# Editing a minibinder against a ribosomal L7Ae family protein

The target was a ribosomal L7Ae/L30e/S12e/Gadd45 family protein from Oceanirhabdus.

Target sequence: MNKFYNLIGMAKKAGKVSVGYNKCEEAILVNRSSLIITSEELSQNSLKKFKNSCEKHNVKMILNASSEELRRLLGKDKMIKVVSIDNKGFARKLWELWQEDIKCGGDHIDKN

Starting minibinder: DIDLDDLRNDSDIEALLRASSRGREFIRYIRENNPDLRDDRDIVRYIIEIFREDGGDLIAVLLA

All structures and binding outcomes here were predicted by computer, not measured in an assay.

## The binder's loops and central helices

Round 1 made D54S, removing a negative charge from a binder loop. The starting design had no reliable placement on the target, so its contacts were unknown. The variant ranked about the same and was equally hard to place, leaving the start as the incumbent.

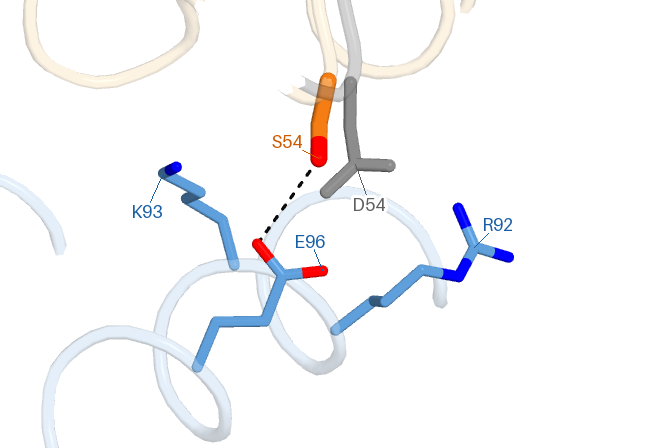
D54S with target Arg92, Lys93 and Glu96, showing the old side chain in gray, the new one in orange and target residues in blue. Each close-up shows one of several predicted models, with close polar atoms joined by dashes; the text counts only contacts that most of the models share.

Round 2 applied R22P+N34H+E49F+R52K to helix 2, helix 3 and the loop after each, again with no known contacts. It ranked worse and was dropped. No clear binding mode emerged to explain why.

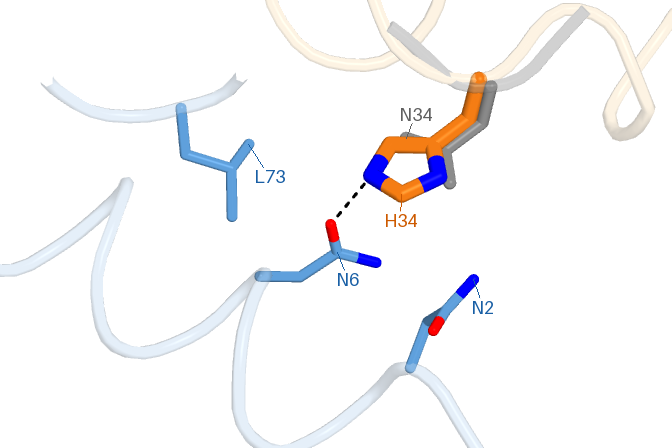
N34H with target Asn2, Asn6 and Leu73, the old binder overlaid on the new pose.

Round 3, F26Q+I30V+Y46E, replaced two aromatic rings and shortened an isoleucine in helices 2 and 3 of the unplaced start. The variant underperformed in silico. It also lacked a dependable pose, so lost hydrophobic surface was only a possible cause.

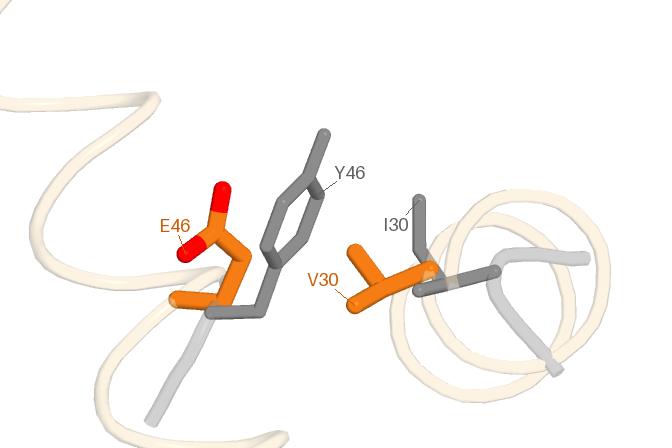
Y46E and I30V, the old binder overlaid on the new pose, with no target residue near enough to draw.

Round 4 tried F26Y+D36P+D57Y in helix 2, a loop and helix 4 of the same design. Predicted affinity was higher, and this became the incumbent. A defined pose appeared, with binder Tyr26 against target Met10 and Lys13, while binder Pro36 and Tyr57 made no lasting contact. A tyrosine ring can rest against the long side chains of methionine and lysine, but removing two aspartates may also have mattered.

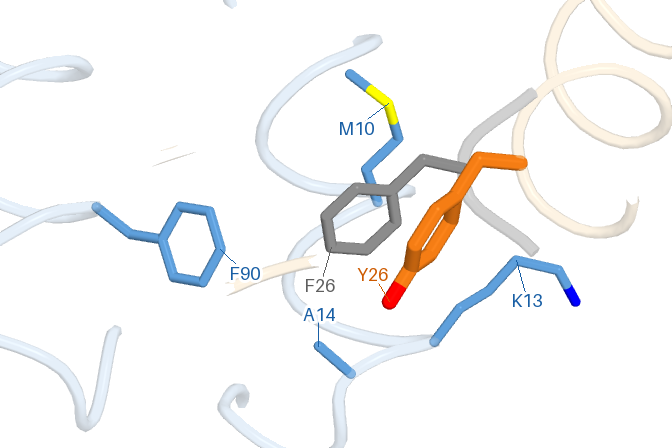
F26Y with target Met10, Lys13, Ala14 and Phe90.

## Along the target's first helix

Round 5 made Y46N+I47V+Y57R. In binder helix 3, Tyr46 lay against target Lys3 and Asn6, hydrogen bonding to the latter. Binder Ile47 grazed target Met10, and binder Tyr57 had no steady partner. The variant ranked far worse and lost its defined pose. Asparagine probably could not match the reach and surface of the ring at 46, though that edit was not tested alone.

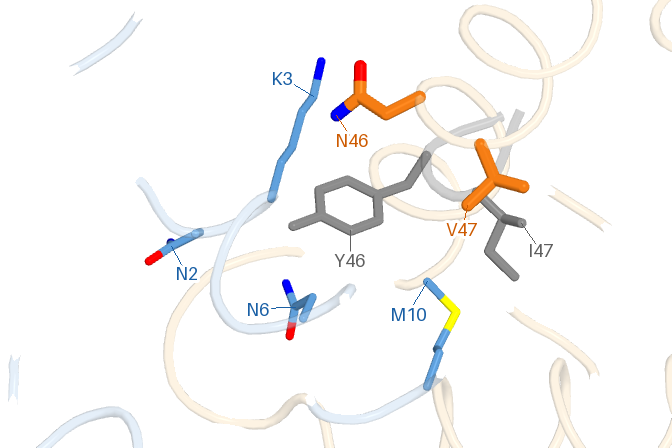
Y46N and I47V overlaid on the earlier pose, with target Asn2, Lys3, Asn6 and Met10.

Round 6 combined Y29D+I50Y. Tyr29, in binder helix 2, covered target Gly9, Met10 and Lys13 and hydrogen bonded to the backbone of target Leu73. Ile50, in binder helix 3, touched target Lys3 and Leu7. Predicted affinity was far lower, with no trustworthy pose. A charge on a largely nonpolar patch, crowding at 50, or both could have been responsible.

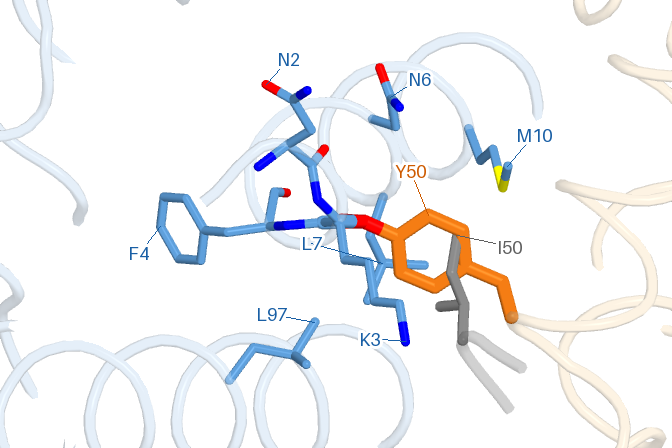
I50Y with target Asn2, Lys3, Phe4, Asn6, Leu7, Met10 and Leu97.

In round 7, Y26R+F51H+D54S changed the ring lying on target Met10 and Lys13, along with binder Phe51, which met target Leu7, Met10 and Phe90 from helix 3. Binder Asp54 formed salt bridges with target Arg92 and Lys93, near the like-charged Glu96. This design underperformed badly in silico and could not be placed. Making two aromatic contacts more polar was a plausible cause, as was losing the salt bridges.

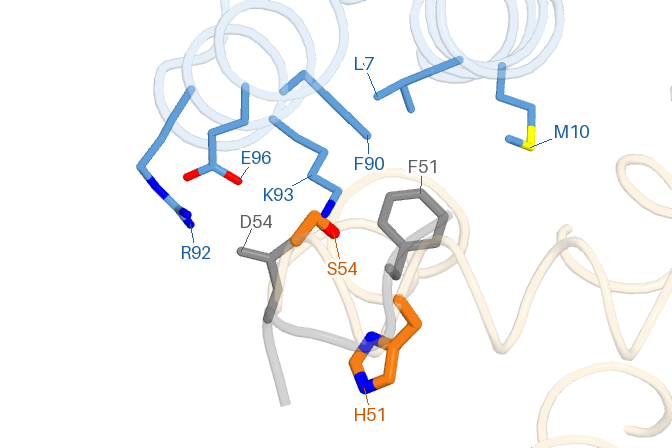
D54S and F51H overlaid on the earlier pose, with target Leu7, Met10, Phe90, Arg92, Lys93 and Glu96.

Round 8 made Y29F, keeping the ring over target Gly9, Met10 and Lys13 while removing the hydroxyl that could bond to target Leu73. It ranked far better and became the incumbent. Binder Phe29 kept that packing and also lay against target Asn6 and Leu73. The site apparently preferred a nonpolar ring, perhaps because the hydrogen bond did not repay the cost of taking the hydroxyl out of water.

Elsewhere, binder Arg22 reached target Ala14, and binder Tyr57 reached target Arg92. Binder Phe51 traded target Phe90 for Lys93, while binder Leu58 left the interface.

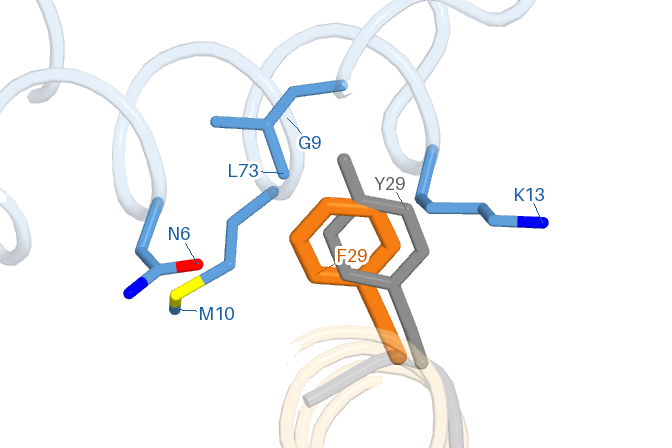
Y29F with target Asn6, Gly9, Met10, Lys13 and Leu73.

## Between the target's first and last helices

Round 9 tried E49D+F51Y in helix 3. Binder Glu49 had a salt bridge to target Lys3, and binder Phe51 sat against target Leu7 and Lys93. Predicted affinity was much lower, and the pose became uncertain. The added hydroxyl may have suited the leucine poorly, or the shorter acid may have missed its lysine.

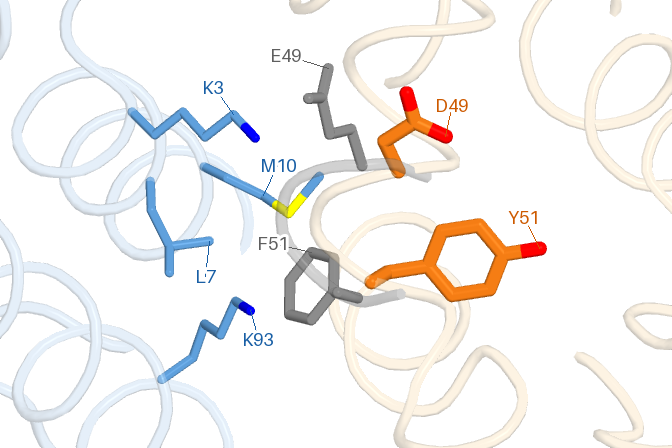
F51Y and E49D with target Lys3, Leu7, Met10 and Lys93.

Round 10 made N34E+F51Y+Y57F+A64V. Besides Phe51, this changed binder Asn34, hydrogen bonded to target Asn6; binder Tyr57, touching target Gly89 and bonded to Arg92; and the binder's terminal Ala64, against target Lys16. It ranked far worse, with no clear placement. F51Y was a suspect shared with round 9, but disrupted hydrogen bonds offered another explanation.

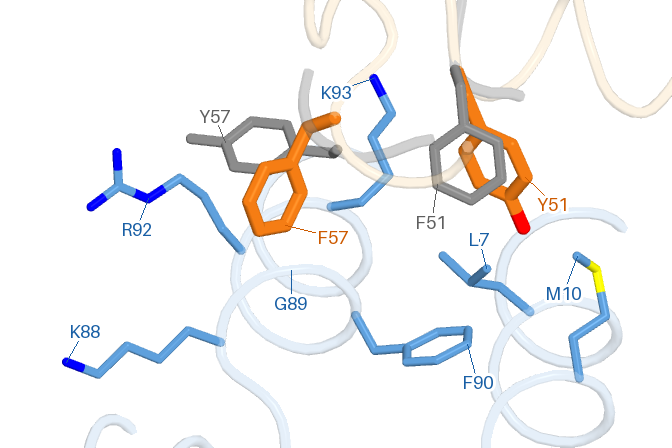
Y57F and F51Y overlaid on the earlier pose, with target Leu7, Met10, Lys88, Gly89, Phe90, Arg92 and Lys93.

Round 11 brought I30L+G56A+L58I+A60E. Ile30, in binder helix 2, touched target Asn6 and Met10, while the three helix 4 residues had no consistent contacts. The variant outperformed the incumbent in silico and replaced it. Leu30 kept the same partners, and the other three stayed off the target.

Binder Tyr26 gained packing against target Lys13 and Ala14, as did binder Ile47 against target Met10. Binder Asn33 lost a backbone hydrogen bond to target Arg72, and binder Asp54 lost both attraction to target Lys93 and repulsion from Glu96. Leucine may have fitted better, or alanine may have steadied helix 4 more than glycine did.

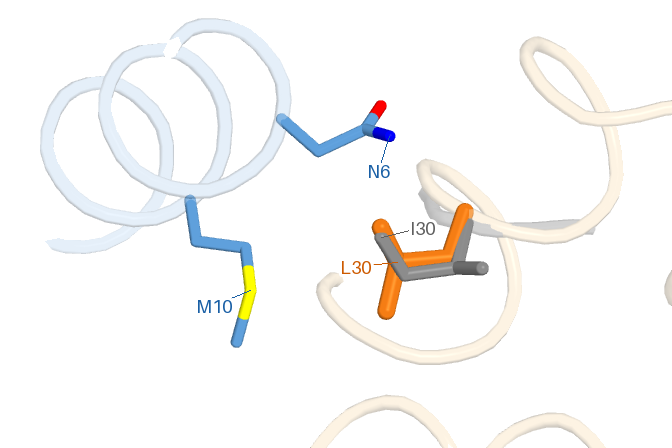
I30L with target Asn6 and Met10.

Round 12 tested E25R+I50L+L62V. Glu25, in binder helix 2, only brushed target Lys13. Binder Ile50 contacted target Lys3 and Leu7, and Leu62, in binder helix 4, contacted target Met10 and Phe90. The design ranked far worse. Binder Arg25 lay against target Lys13 and bonded to its backbone, and binder Tyr57 bonded to the backbone of target Gly89. However, binder Leu50 missed target Leu7, and binder Val62 lost both partners. The new hydrogen bonds apparently could not offset the lost hydrophobic packing.

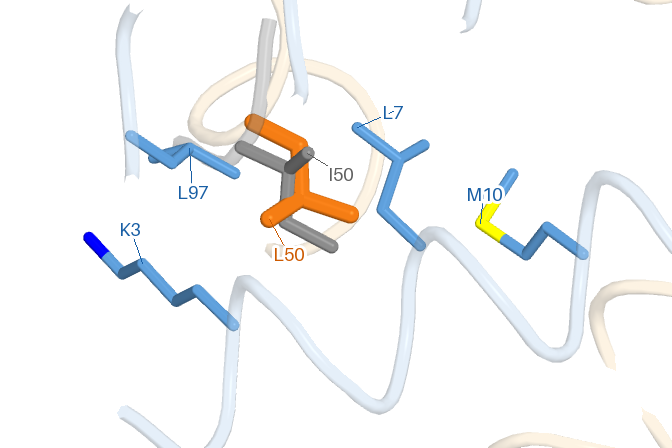
I50L with target Lys3, Leu7, Met10 and Leu97.

Round 13 made S21P+P36D+Y57L+V61A. Ser21, in binder helix 2, had no regular partner, and binder Pro36 grazed target Met1. In binder helix 4, Tyr57 skimmed target Gly89, Arg92 and Lys93, while Val61 rested on target Gly89 and Phe90. Predicted affinity was far lower. Binder Leu57 met target Gly89, binder Ala61 kept only target Phe90, and neither Pro21 nor Asp36 engaged the target. Binder Phe51 gained target Met10, but it and binder Tyr26 and Leu62 lost other contacts. Reduced bulk at 61 or a proline in helix 2 may have shifted the fit.

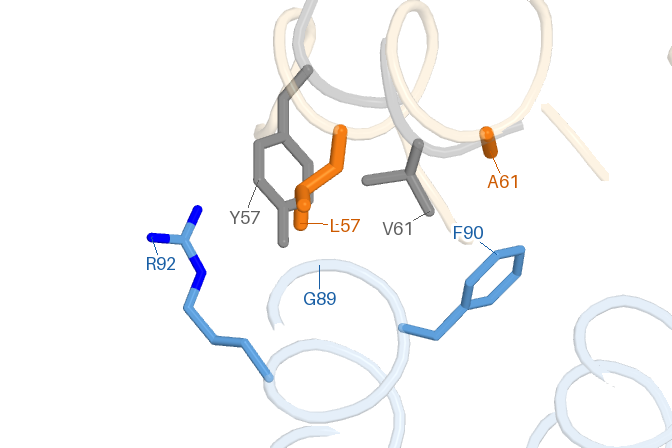
Y57L and V61A with target Gly89, Phe90 and Arg92, the old binder overlaid on the new pose.

## Around the target's N-terminal end

Round 14 paired L30Y+R52Q. Binder Leu30 sat against target Asn6 and Met10, and Arg52, in a binder loop, formed a salt bridge with target Glu100 near the like-charged Lys3. The pair underperformed heavily in silico and gave no reliable pose. Tyrosine may have been too large for a site that accepted isoleucine and leucine, although the salt bridge was removed too.

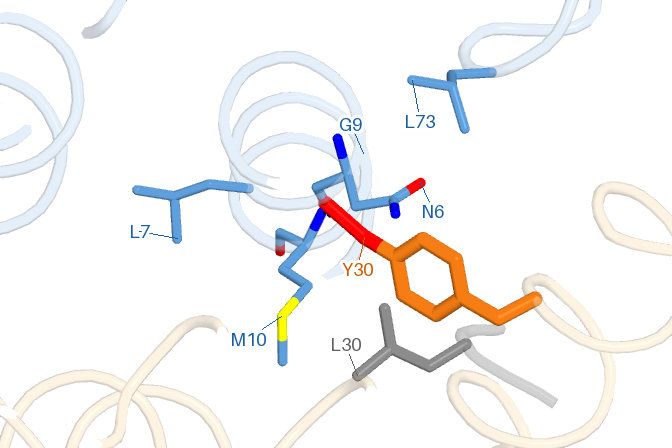
L30Y with target Asn6, Leu7, Gly9, Met10 and Leu73.

Round 15, D3S+I43A, changed the binder's opening loop and helix 3 at positions without steady target contact. It ranked better and became the incumbent. Neither new residue engaged the target, but binder Tyr46 gained a hydrogen bond to the backbone of target Lys3. Any effect was presumably indirect, and the contacts did not show which edit mattered.

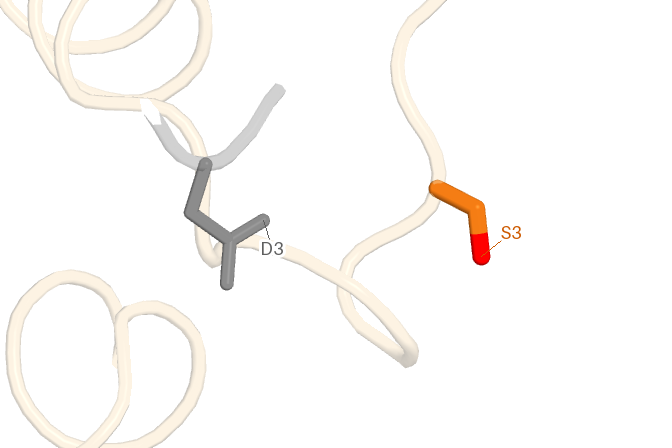
D3S, the old binder overlaid on the new pose, with no target residue near enough to draw.

Round 16 made I50D, where the binder's isoleucine lay against target Lys3 and Leu7. Predicted affinity was far lower, and the defined pose vanished. Despite the nearby lysine, this site seemed to need a nonpolar shape more than an opposite charge.

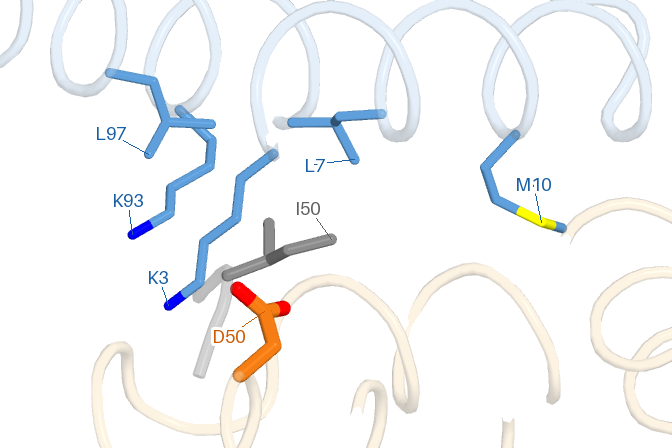
I50D with target Lys3, Leu7, Met10, Lys93 and Leu97.

## The whole interface

The best design came from round 15 and carried the edits of rounds 4, 8, 11 and 15. It ranked far better than the start and had a confidently predicted interface.

Final sequence: DISLDDLRNDSDIEALLRASSRGREYIRFLRENNPPLRDDRDAVRYIIEIFREDGAYIIEVLLA

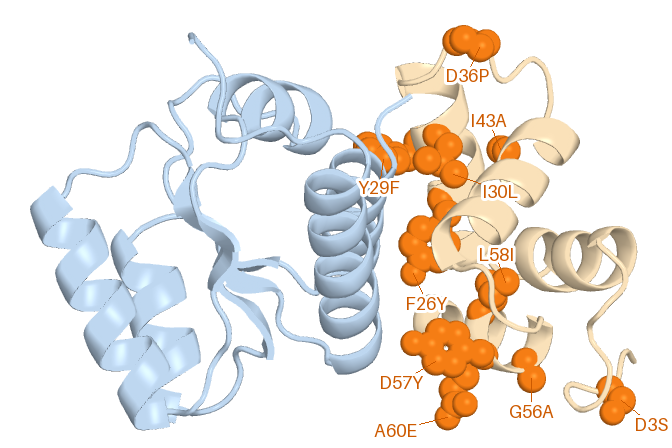
The final complex, with the target pale blue, the binder pale orange and side chains that differ from the start as orange spheres.

The predictions favored a hydrophobic cluster around target Met10: a tyrosine at binder position 26, a ring without a hydroxyl at 29, and aliphatic Leu30, Ile47 and Leu62. Binder Ile50 and Phe51 covered target Leu7, while binder Val61 and Leu62 covered target Phe90. Polar contacts completed the interface, with binder Asn34 and Tyr46 hydrogen bonding to target Asn6, and binder Arg52 and Glu53 pairing with target Glu100 and Lys93, respectively.

Single edits gave the firmest evidence, favoring phenylalanine over tyrosine at 29 and isoleucine over aspartate at 50. More tentatively, the predictions for combined edits argued against charges at binder positions 26, 29 and 46, tyrosine at 30 or 50, even the similar leucine at 50, polar rings at 51, and smaller side chains at 46, 61 or 62.